# Nanobody variants against a bacterial cupin type-2 domain-containing protein

Target, a cupin type-2 domain-containing protein: MTSPTLESFTAQSLDEGFDEIIVREWTADLKLDTHTHPFDVSAYVARGEYWLTLGEEVKHLQAGDFFRLARDVPHAELYGSEGATVWVARAN

Starting nanobody (numbered sequentially along the chain): EVQLQASGGGLVQAGGSLRLSCAASRSISSMLEMGWYRQAPGKQRELVASIYSNGSTQYPDSVKGRFAISRDNAENTVYLQMNSLKPEDTAVYYCNTAYPGDDDFWGQGTQVTVSS

Predicted complex (target, then binder):
């Protein structure tokens, strides 16, 4: 089991065709109501946790988890009591 | 480190308008995403507007059609135009920015109070 670094996550994401890398430092208990993005997302949770709602499903994402989401898919997010650090690669 | 300063809050009657400003210490032309968030006492902080580098915007249903986010790269400022304000819009409003390969940044909040 290998944990990525931001450097390795960035290199792999660029190799896979993603073109923008950002780091999100989400605050405790932050709520993002249902929304969409006009880009594909590949994400890694570096710290903390959040719950991702996809239609009727709720996924619990915590440190060490990867997640991908195609553009225009509706989703909502609720961040945990310690917030989260999420590395996000976007393909426009 | 980017410093963000949110301003423009105040007291307004229901149905009124306010324009909030978020000034950044670093050029916003390289920002990948900017957002306005709000938090009322005892409530979770929530997103109320986002603008992406390509100019597209997103709003939750609670403010869609009433709020508009925009930016002025020359002034290094992001705006939130809030129209048709309701008492439930009362909150401290914060701005947040994300830059390539960097942590995102949060500004100090500005209070908006909507009286009925």
């Amino acid at each position: 089991m290998t944990s990525p670094t931001l450097e390795s996550f960035t290199a792999q994401s660029l190799d896979e065709g993603f073109d923008e890398i950002i780091v999100r430092e989400w605050t405790a208990d932050l709520k993002l109501d249902t929304h969409t993005h006009p880009f594909d997302v590949s994400a890694y949770v570096a710290r903390g946790e959040y719950w991702l709602t996809l239609g009727e499903e709720v996924k619990h994402l915590q440190a060490g988890d990867f997640f991908r989401l195609a553009r225009d898919v509706p989703h909502a997010e609720l961040y945990g009591s310690e917030g989260a650090t999420v590395w996000v690669a976007r393909a426009n | 480190e980017v410093q963000l300063q949110a301003s423009g809050g105040g007291l307004v009657q229901a149905g009124g308008s306010l324009r909030l400003s978020c000034a950044a210490s670093r050029s916003i032309s390289s920002m990948l995403e900017m957002g306005w968030y709000r938090q009322a006492p005892g409530k979770q902080r929530e997103l109320v507007a986002s603008i992406y580098s390509n100019g597209s915007t997103q709003y939750p249903d609670s403010v869609k059609g009433r709020f508009a986010i925009s930016r002025d790269n020359a002034e290094n400022t992001v705006y939130l135009q809030m129209n048709s304000l309701k008492p439930e819009d009362t909150a401290v409003y914060y701005c947040n920015t994300a830059y390539p390969g960097d942590d995102d940044f949060w500004g100090q909040g500005t209070q908006v109070t909507v009286s009925s």

All structures and binding effects described here are computed predictions rather than experimental measurements.

## Asp104Met

Binder Asp104, in CDR3, forms a salt bridge with target Arg24, lies against Glu25 and hydrogen-bonds to the backbone of Val23 and Glu25. The Asp104Met variant is predicted to bind less tightly than the starting design, which remains the current lead. Its position on the target is uncertain, but methionine cannot pair with arginine as a carboxylate does, which probably accounts for the loss.

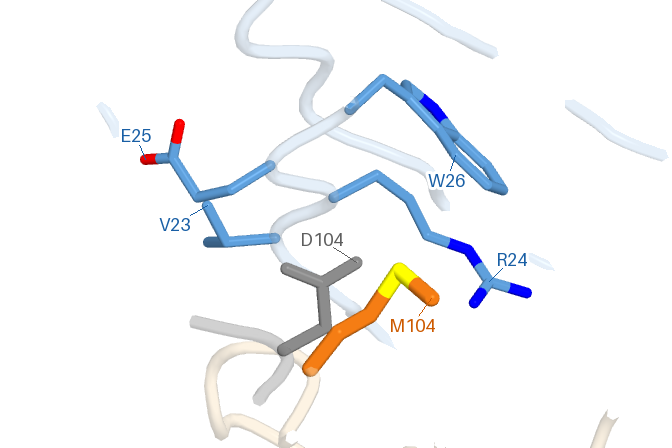
Asp104Met near target Val23, Arg24, Glu25 and Trp26, with the old side chain in gray, the new one in orange and target residues in blue. The close-ups each come from a single predicted structure, whose polar contacts are dashed; the text goes by what most predictions agree on, which may be fewer bonds.

## Gln58Tyr

Binder Gln58, in CDR2, hydrogen-bonds to Thr36 in a target loop. In the model, Gln58Tyr makes the binder less sticky toward the target, and it is not retained. No reliable binding geometry emerges; a rigid aromatic ring may fit poorly where a flexible side chain meets this loop.

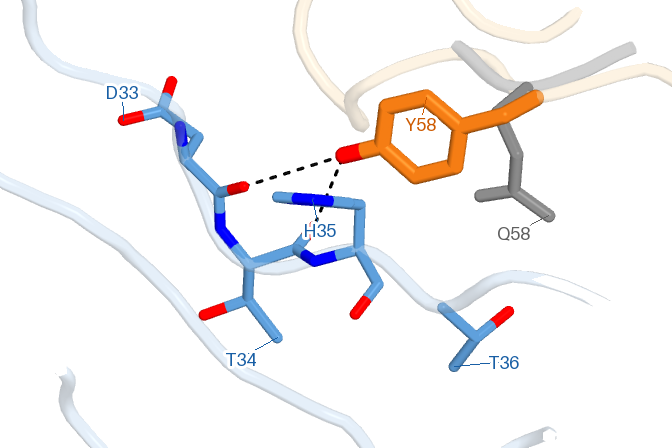
Gln58Tyr beside target residues Asp33 to Thr36.

## Pro100Trp

Binder Pro100, in CDR3, only grazes target Ile21 and Ile22. The predicted grip of the Pro100Trp variant loosens, so proline stays. The new contacts cannot be assigned. Proline may help shape CDR3, or tryptophan may be too large for the site.

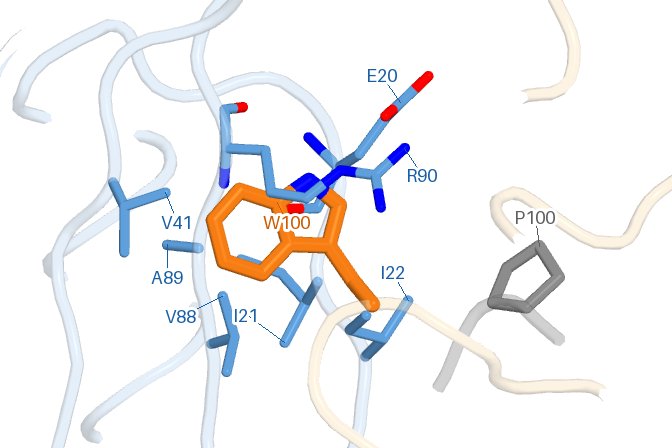
Pro100Trp, overlaid on the earlier design's pose, near target Glu20, Ile21, Ile22 and Arg90.

## Tyr99Phe

Binder Tyr99, also in CDR3, makes only marginal contact with target Ile21 and Ile22. Predicted binding deteriorates after Tyr99Phe, and the current lead is unchanged. The variant has no well-defined placement, and the original contacts do not explain why losing the hydroxyl matters.

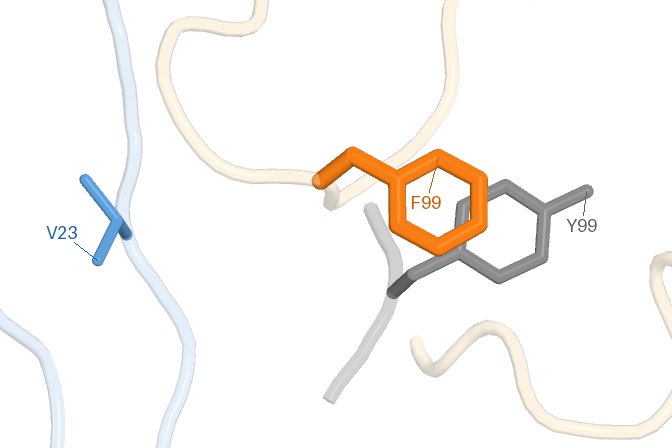
Tyr99Phe, overlaid on the earlier design's pose, near target Val23.

## Asp103His

Binder Asp103, in CDR3, rests against target Glu25, bringing negative charges close together. According to the structural model, Asp103His increases binding, and this variant becomes the current lead. His103 leans on target Val23, while binder Asp104 loses its packing against Glu25. Relief of charge repulsion, together with the new contact on the target strand, is the likely benefit.

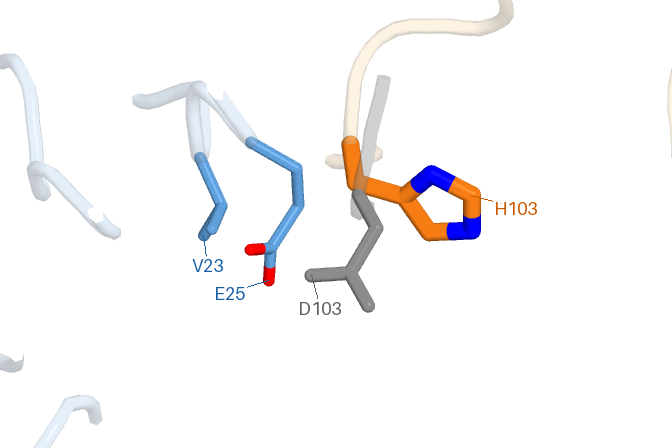
Asp103His beside target Val23 and Glu25.

## His103Met

The newly introduced His103 of the binder touches target Val23. The His103Met complex is predicted to be less tight than that of the current lead, so histidine is kept. Methionine's contacts are uncertain, but the result suggests that simply lacking a negative charge is not enough to match histidine.

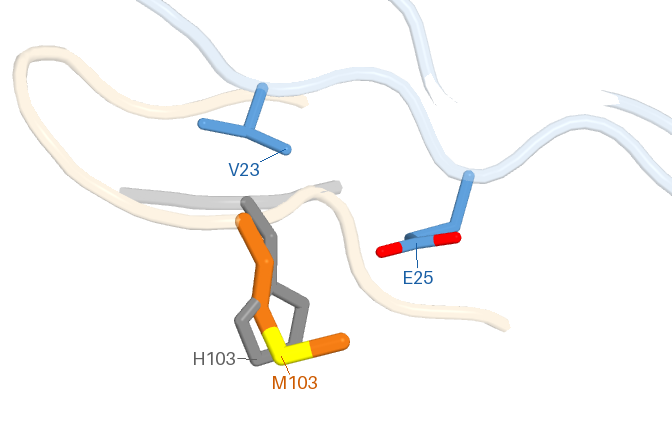
His103Met beside target Val23 and Glu25.

## Ser53Asp

Binder Ser53, in CDR2, has no persistent contact with the target. Ser53Asp is predicted to make the binder stickier, and the variant becomes the current lead, carrying His103 with it. Asp53 forms a salt bridge with target Arg90. Binder Leu32 also gains packing against Arg90, and binder Ala98 against target Ile22. These gains apparently outweigh the new carboxylate's proximity to target Glu20.

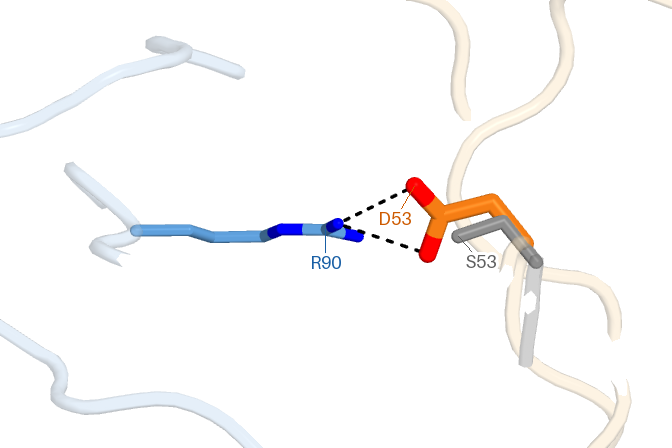
Ser53Asp near target Arg90.

## Leu32Ile

Binder Leu32, in CDR1, nestles against target Glu20, Ile22 and Arg90, with a backbone hydrogen bond to Arg90. The modelled grip of the Leu32Ile variant loosens sharply, and leucine stays. Isoleucine keeps the same partners and the hydrogen bond, so the contacts do not explain the drop. Its branching next to the backbone may subtly worsen the fit.

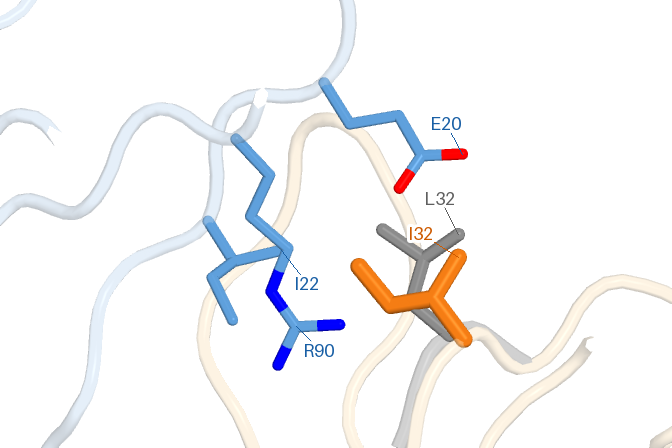
Leu32Ile among target Glu20, Ile22 and Arg90.

## Gln58Tyr with Asp53 and His103

In the current lead, binder Gln58 lies along target His35 and Thr36 and hydrogen-bonds to both the side chain and backbone of Thr36. Predicted binding deteriorates greatly after Gln58Tyr, which is again discarded. The model cannot place the variant reliably, and the ring's bulk remains a plausible obstacle.

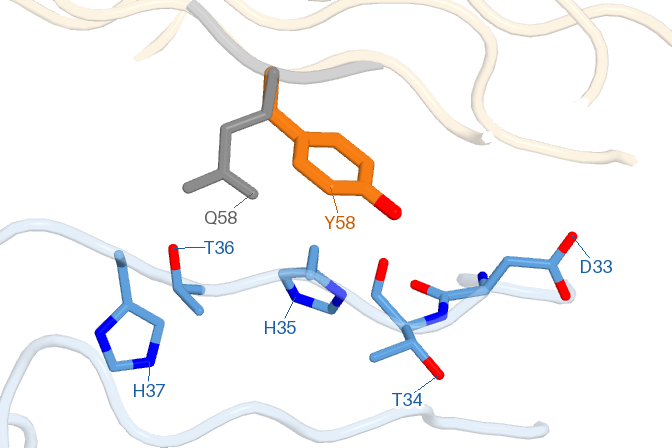
Gln58Tyr, overlaid on the earlier design's pose, beside target residues Asp33 to His37.

## Gln58His

This mutation puts a smaller ring in place of binder Gln58, the partner of target His35 and Thr36. According to the model, Gln58His greatly decreases binding, and the current lead stands. No dependable arrangement is found. Both tyrosine and histidine can form hydrogen bonds, so their shared difficulty is more likely one of shape.

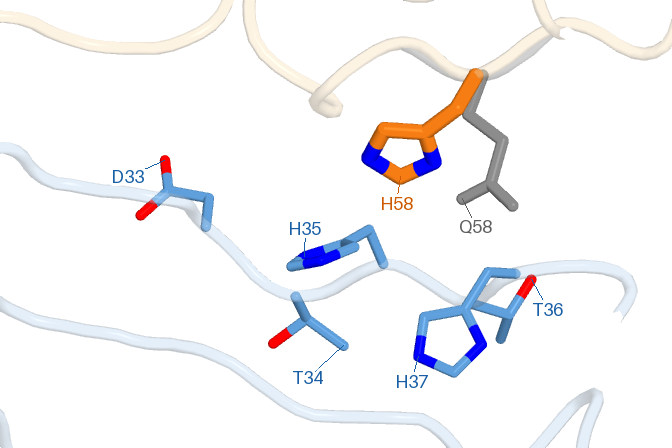
Gln58His, overlaid on the earlier design's pose, beside target residues Asp33 to His37.

## Glu33Tyr and Tyr52Phe

Binder Glu33, in CDR1, forms salt bridges with target Arg24 and Arg90. Binder Tyr52, in CDR2, hydrogen-bonds to the backbone of target Thr36 and rests against Pro38 and Phe39. The variant with Glu33Tyr and Tyr52Phe is predicted to bind far less tightly than the current lead and is dropped. Its contacts are unresolved. Loss of the negative charge, loss of the Tyr52 hydroxyl, or both could be responsible.

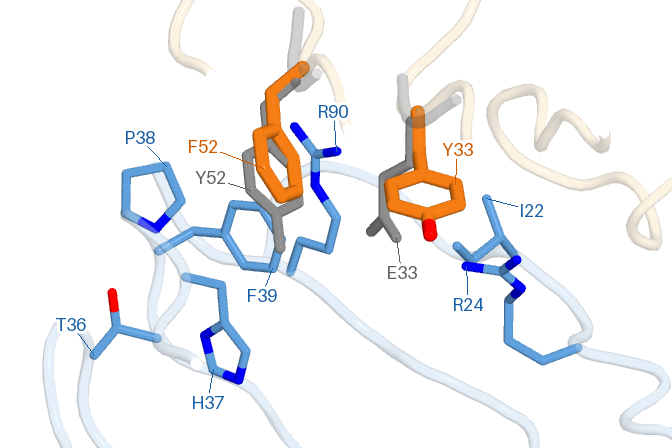
Glu33Tyr and Tyr52Phe, overlaid on the earlier design's pose, near target Arg24, Thr36, Pro38, Phe39 and Arg90.

## Asn96His

Binder Asn96, at the base of CDR3, hydrogen-bonds to target Arg24. In the model, Asn96His leaves the binder much less sticky, so asparagine is retained. His96 contacts target Trp26 instead, and binder Tyr37 trades Trp26 for target Leu32. Binder Asp104 gains packing against target Glu25 but loses its salt bridge with Arg24. The larger side chain thus appears to disrupt the polar network around Arg24, at a cost the new packing does not repay.

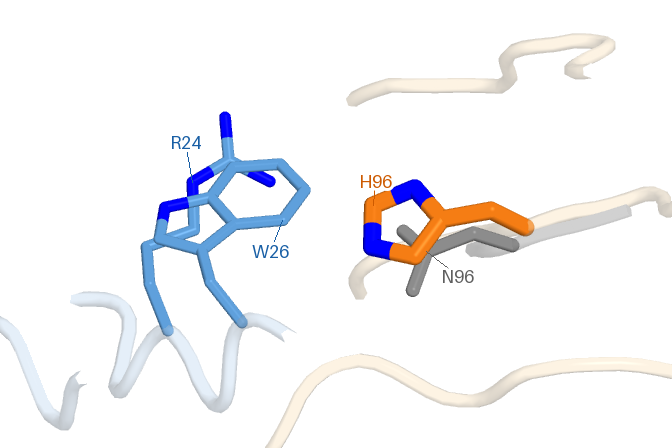
Asn96His near target Arg24 and Trp26.

## Gln58Ser and Asp104His

Binder Gln58 engages target His35 and Thr36, while binder Asp104 pairs with target Arg24 and hydrogen-bonds to the neighboring backbone. With Gln58Ser and Asp104His together, the predicted grip loosens markedly, and neither is adopted. The binding geometry is unclear and the effects cannot be separated. Losing the Arg24 salt bridge is a plausible cause, as with Asp104Met, though serine may also be too short to reach the loop.

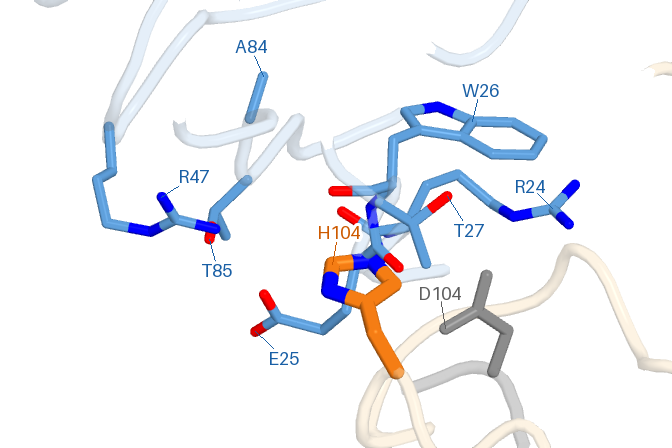
Asp104His, overlaid on the earlier design's pose, near target residues Arg24 to Thr27.

## His103Met with Asp53

Binder His103 still contacts target Val23 in the current lead, which now contains Asp53. Predicted binding deteriorates after His103Met, and histidine is again kept. Met103 touches both Val23 and Glu25 of the target, and binder Ala98 gains contact with target Arg24, so the added contacts do not explain the outcome. A polar ring may simply suit the surroundings of Glu25 better than a nonpolar chain.

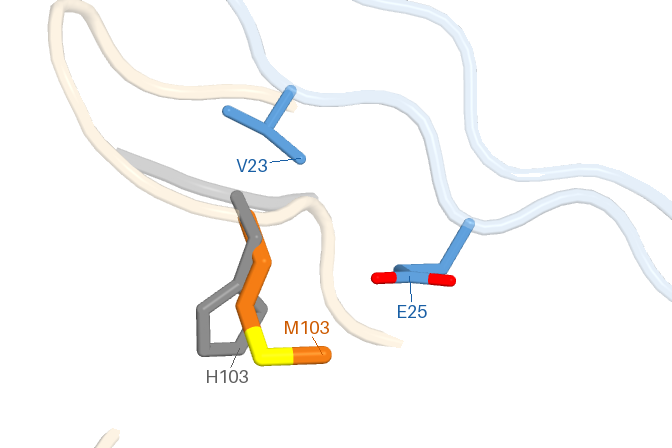
His103Met in the Asp53 background, beside target Val23 and Glu25.

## Leu32Pro and Glu33Ala

In CDR1, binder Leu32 sits against target Glu20, Ile22 and Arg90, and binder Glu33 pairs with Arg24 and Arg90. According to the model, Leu32Pro and Glu33Ala together greatly decrease binding, and both are set aside. The variant cannot be positioned with confidence. Proline could distort the backbone that hydrogen-bonds to Arg90, and alanine removes the salt bridges, but their individual contributions are unknown.

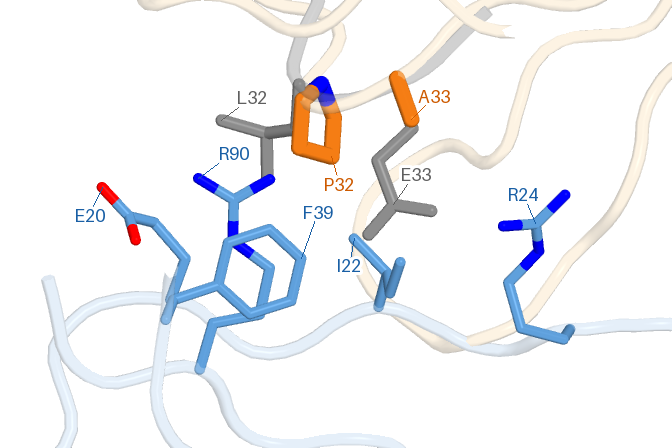
Leu32Pro and Glu33Ala, overlaid on the earlier design's pose, near target Glu20, Ile22, Arg24 and Arg90.

## Gln58Met and Asp102Glu

Binder Gln58 touches target His35 and hydrogen-bonds to Thr36, and binder Asp102, in CDR3, forms a backbone-to-backbone hydrogen bond with target Val23. The variant with Gln58Met and Asp102Glu is predicted to bind more tightly and becomes the current lead. Met58 keeps the His35 contact but gives up those with Thr36, while Glu102 preserves the backbone bond. Neither mutation can be credited alone, and the contacts do not explain the gain. The Thr36 hydrogen bonds of Gln58 appear dispensable here, consistent with shape being the difficulty for tyrosine and histidine.

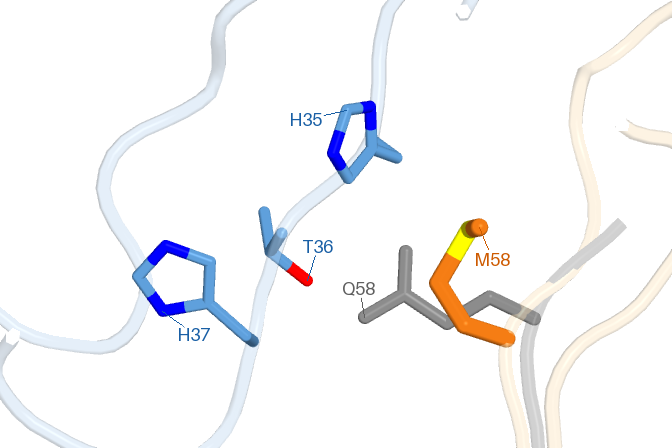
Gln58Met beside target His35, Thr36 and His37.

## Tyr52Gln and Asp104Leu

Binder Tyr52 lies against target His37, Pro38 and Phe39 and hydrogen-bonds to the Thr36 backbone, while binder Asp104 maintains its salt bridge with target Arg24. Tyr52Gln and Asp104Leu together are predicted to make the binder far less sticky, leaving the current lead in place. No trustworthy contacts can be assigned. The loss of the aromatic ring, the carboxylate or both may underlie the decline.

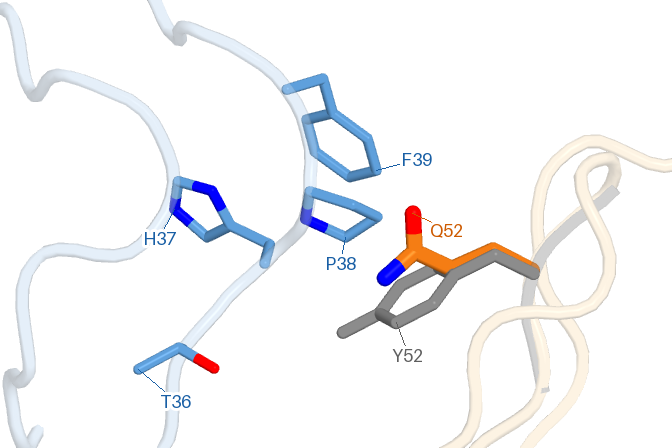
Tyr52Gln, overlaid on the earlier design's pose, beside target residues Thr36 to Phe39.

## Final design

The best design carries Ser53Asp, Gln58Met, Asp102Glu and Asp103His. It is predicted to bind far better than the starting nanobody, with moderate confidence in the modelled interface.

Final sequence: EVQLQASGGGLVQAGGSLRLSCAASRSISSMLEMGWYRQAPGKQRELVASIYDNGSTMYPDSVKGRFAISRDNAENTVYLQMNSLKPEDTAVYYCNTAYPGEHDFWGQGTQVTVSS

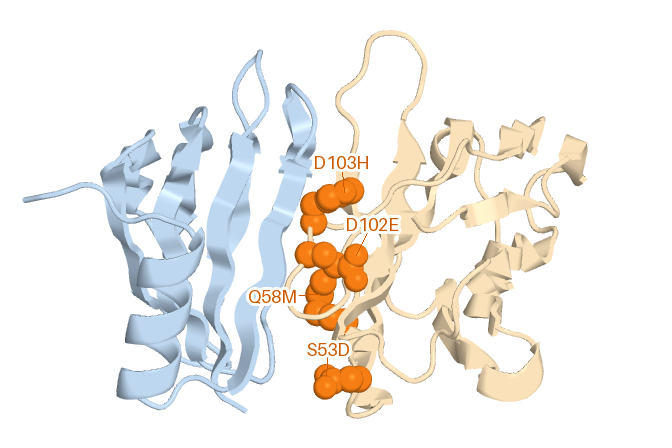
The final complex, with the target in pale blue, the binder in pale orange and side chains that differ from the start as orange spheres.

## What the predictions favor for this target

The predictions favor a binder whose CDR3 runs along the target strand from Ile21 to Glu25, making backbone hydrogen bonds through Gly101, Glu102 and Asp104. Binder framework residues Tyr37, Gln44, Arg45, Leu47 and Trp106 cover the target from Trp26 to Leu32, although no variant tests them.

The target's arginines call for acidic or compact polar partners. In the final model, Arg24 pairs with binder Glu33 and Asp104 and hydrogen-bonds to Asn96, while Arg90 pairs with Asp53. Negative charge must be placed selectively: beside target Val23 and Glu25, binder position 103 does better with histidine than with aspartate or methionine.

Nonpolar contacts appear sensitive to shape. Binder position 32 favors leucine over isoleucine against target Glu20, Ile22 and Arg90. The target's His35 to Phe39 loop accommodates a flexible, unbranched side chain at binder position 58 and tyrosine at 52, though Tyr52 is only ever replaced alongside another mutation.

The predictions argue against rings at binder positions 58 and 96 and against removing the carboxylate at 104 or, less certainly, at 33. They also favor keeping binder Tyr99 and Pro100, despite their slight contact with the target.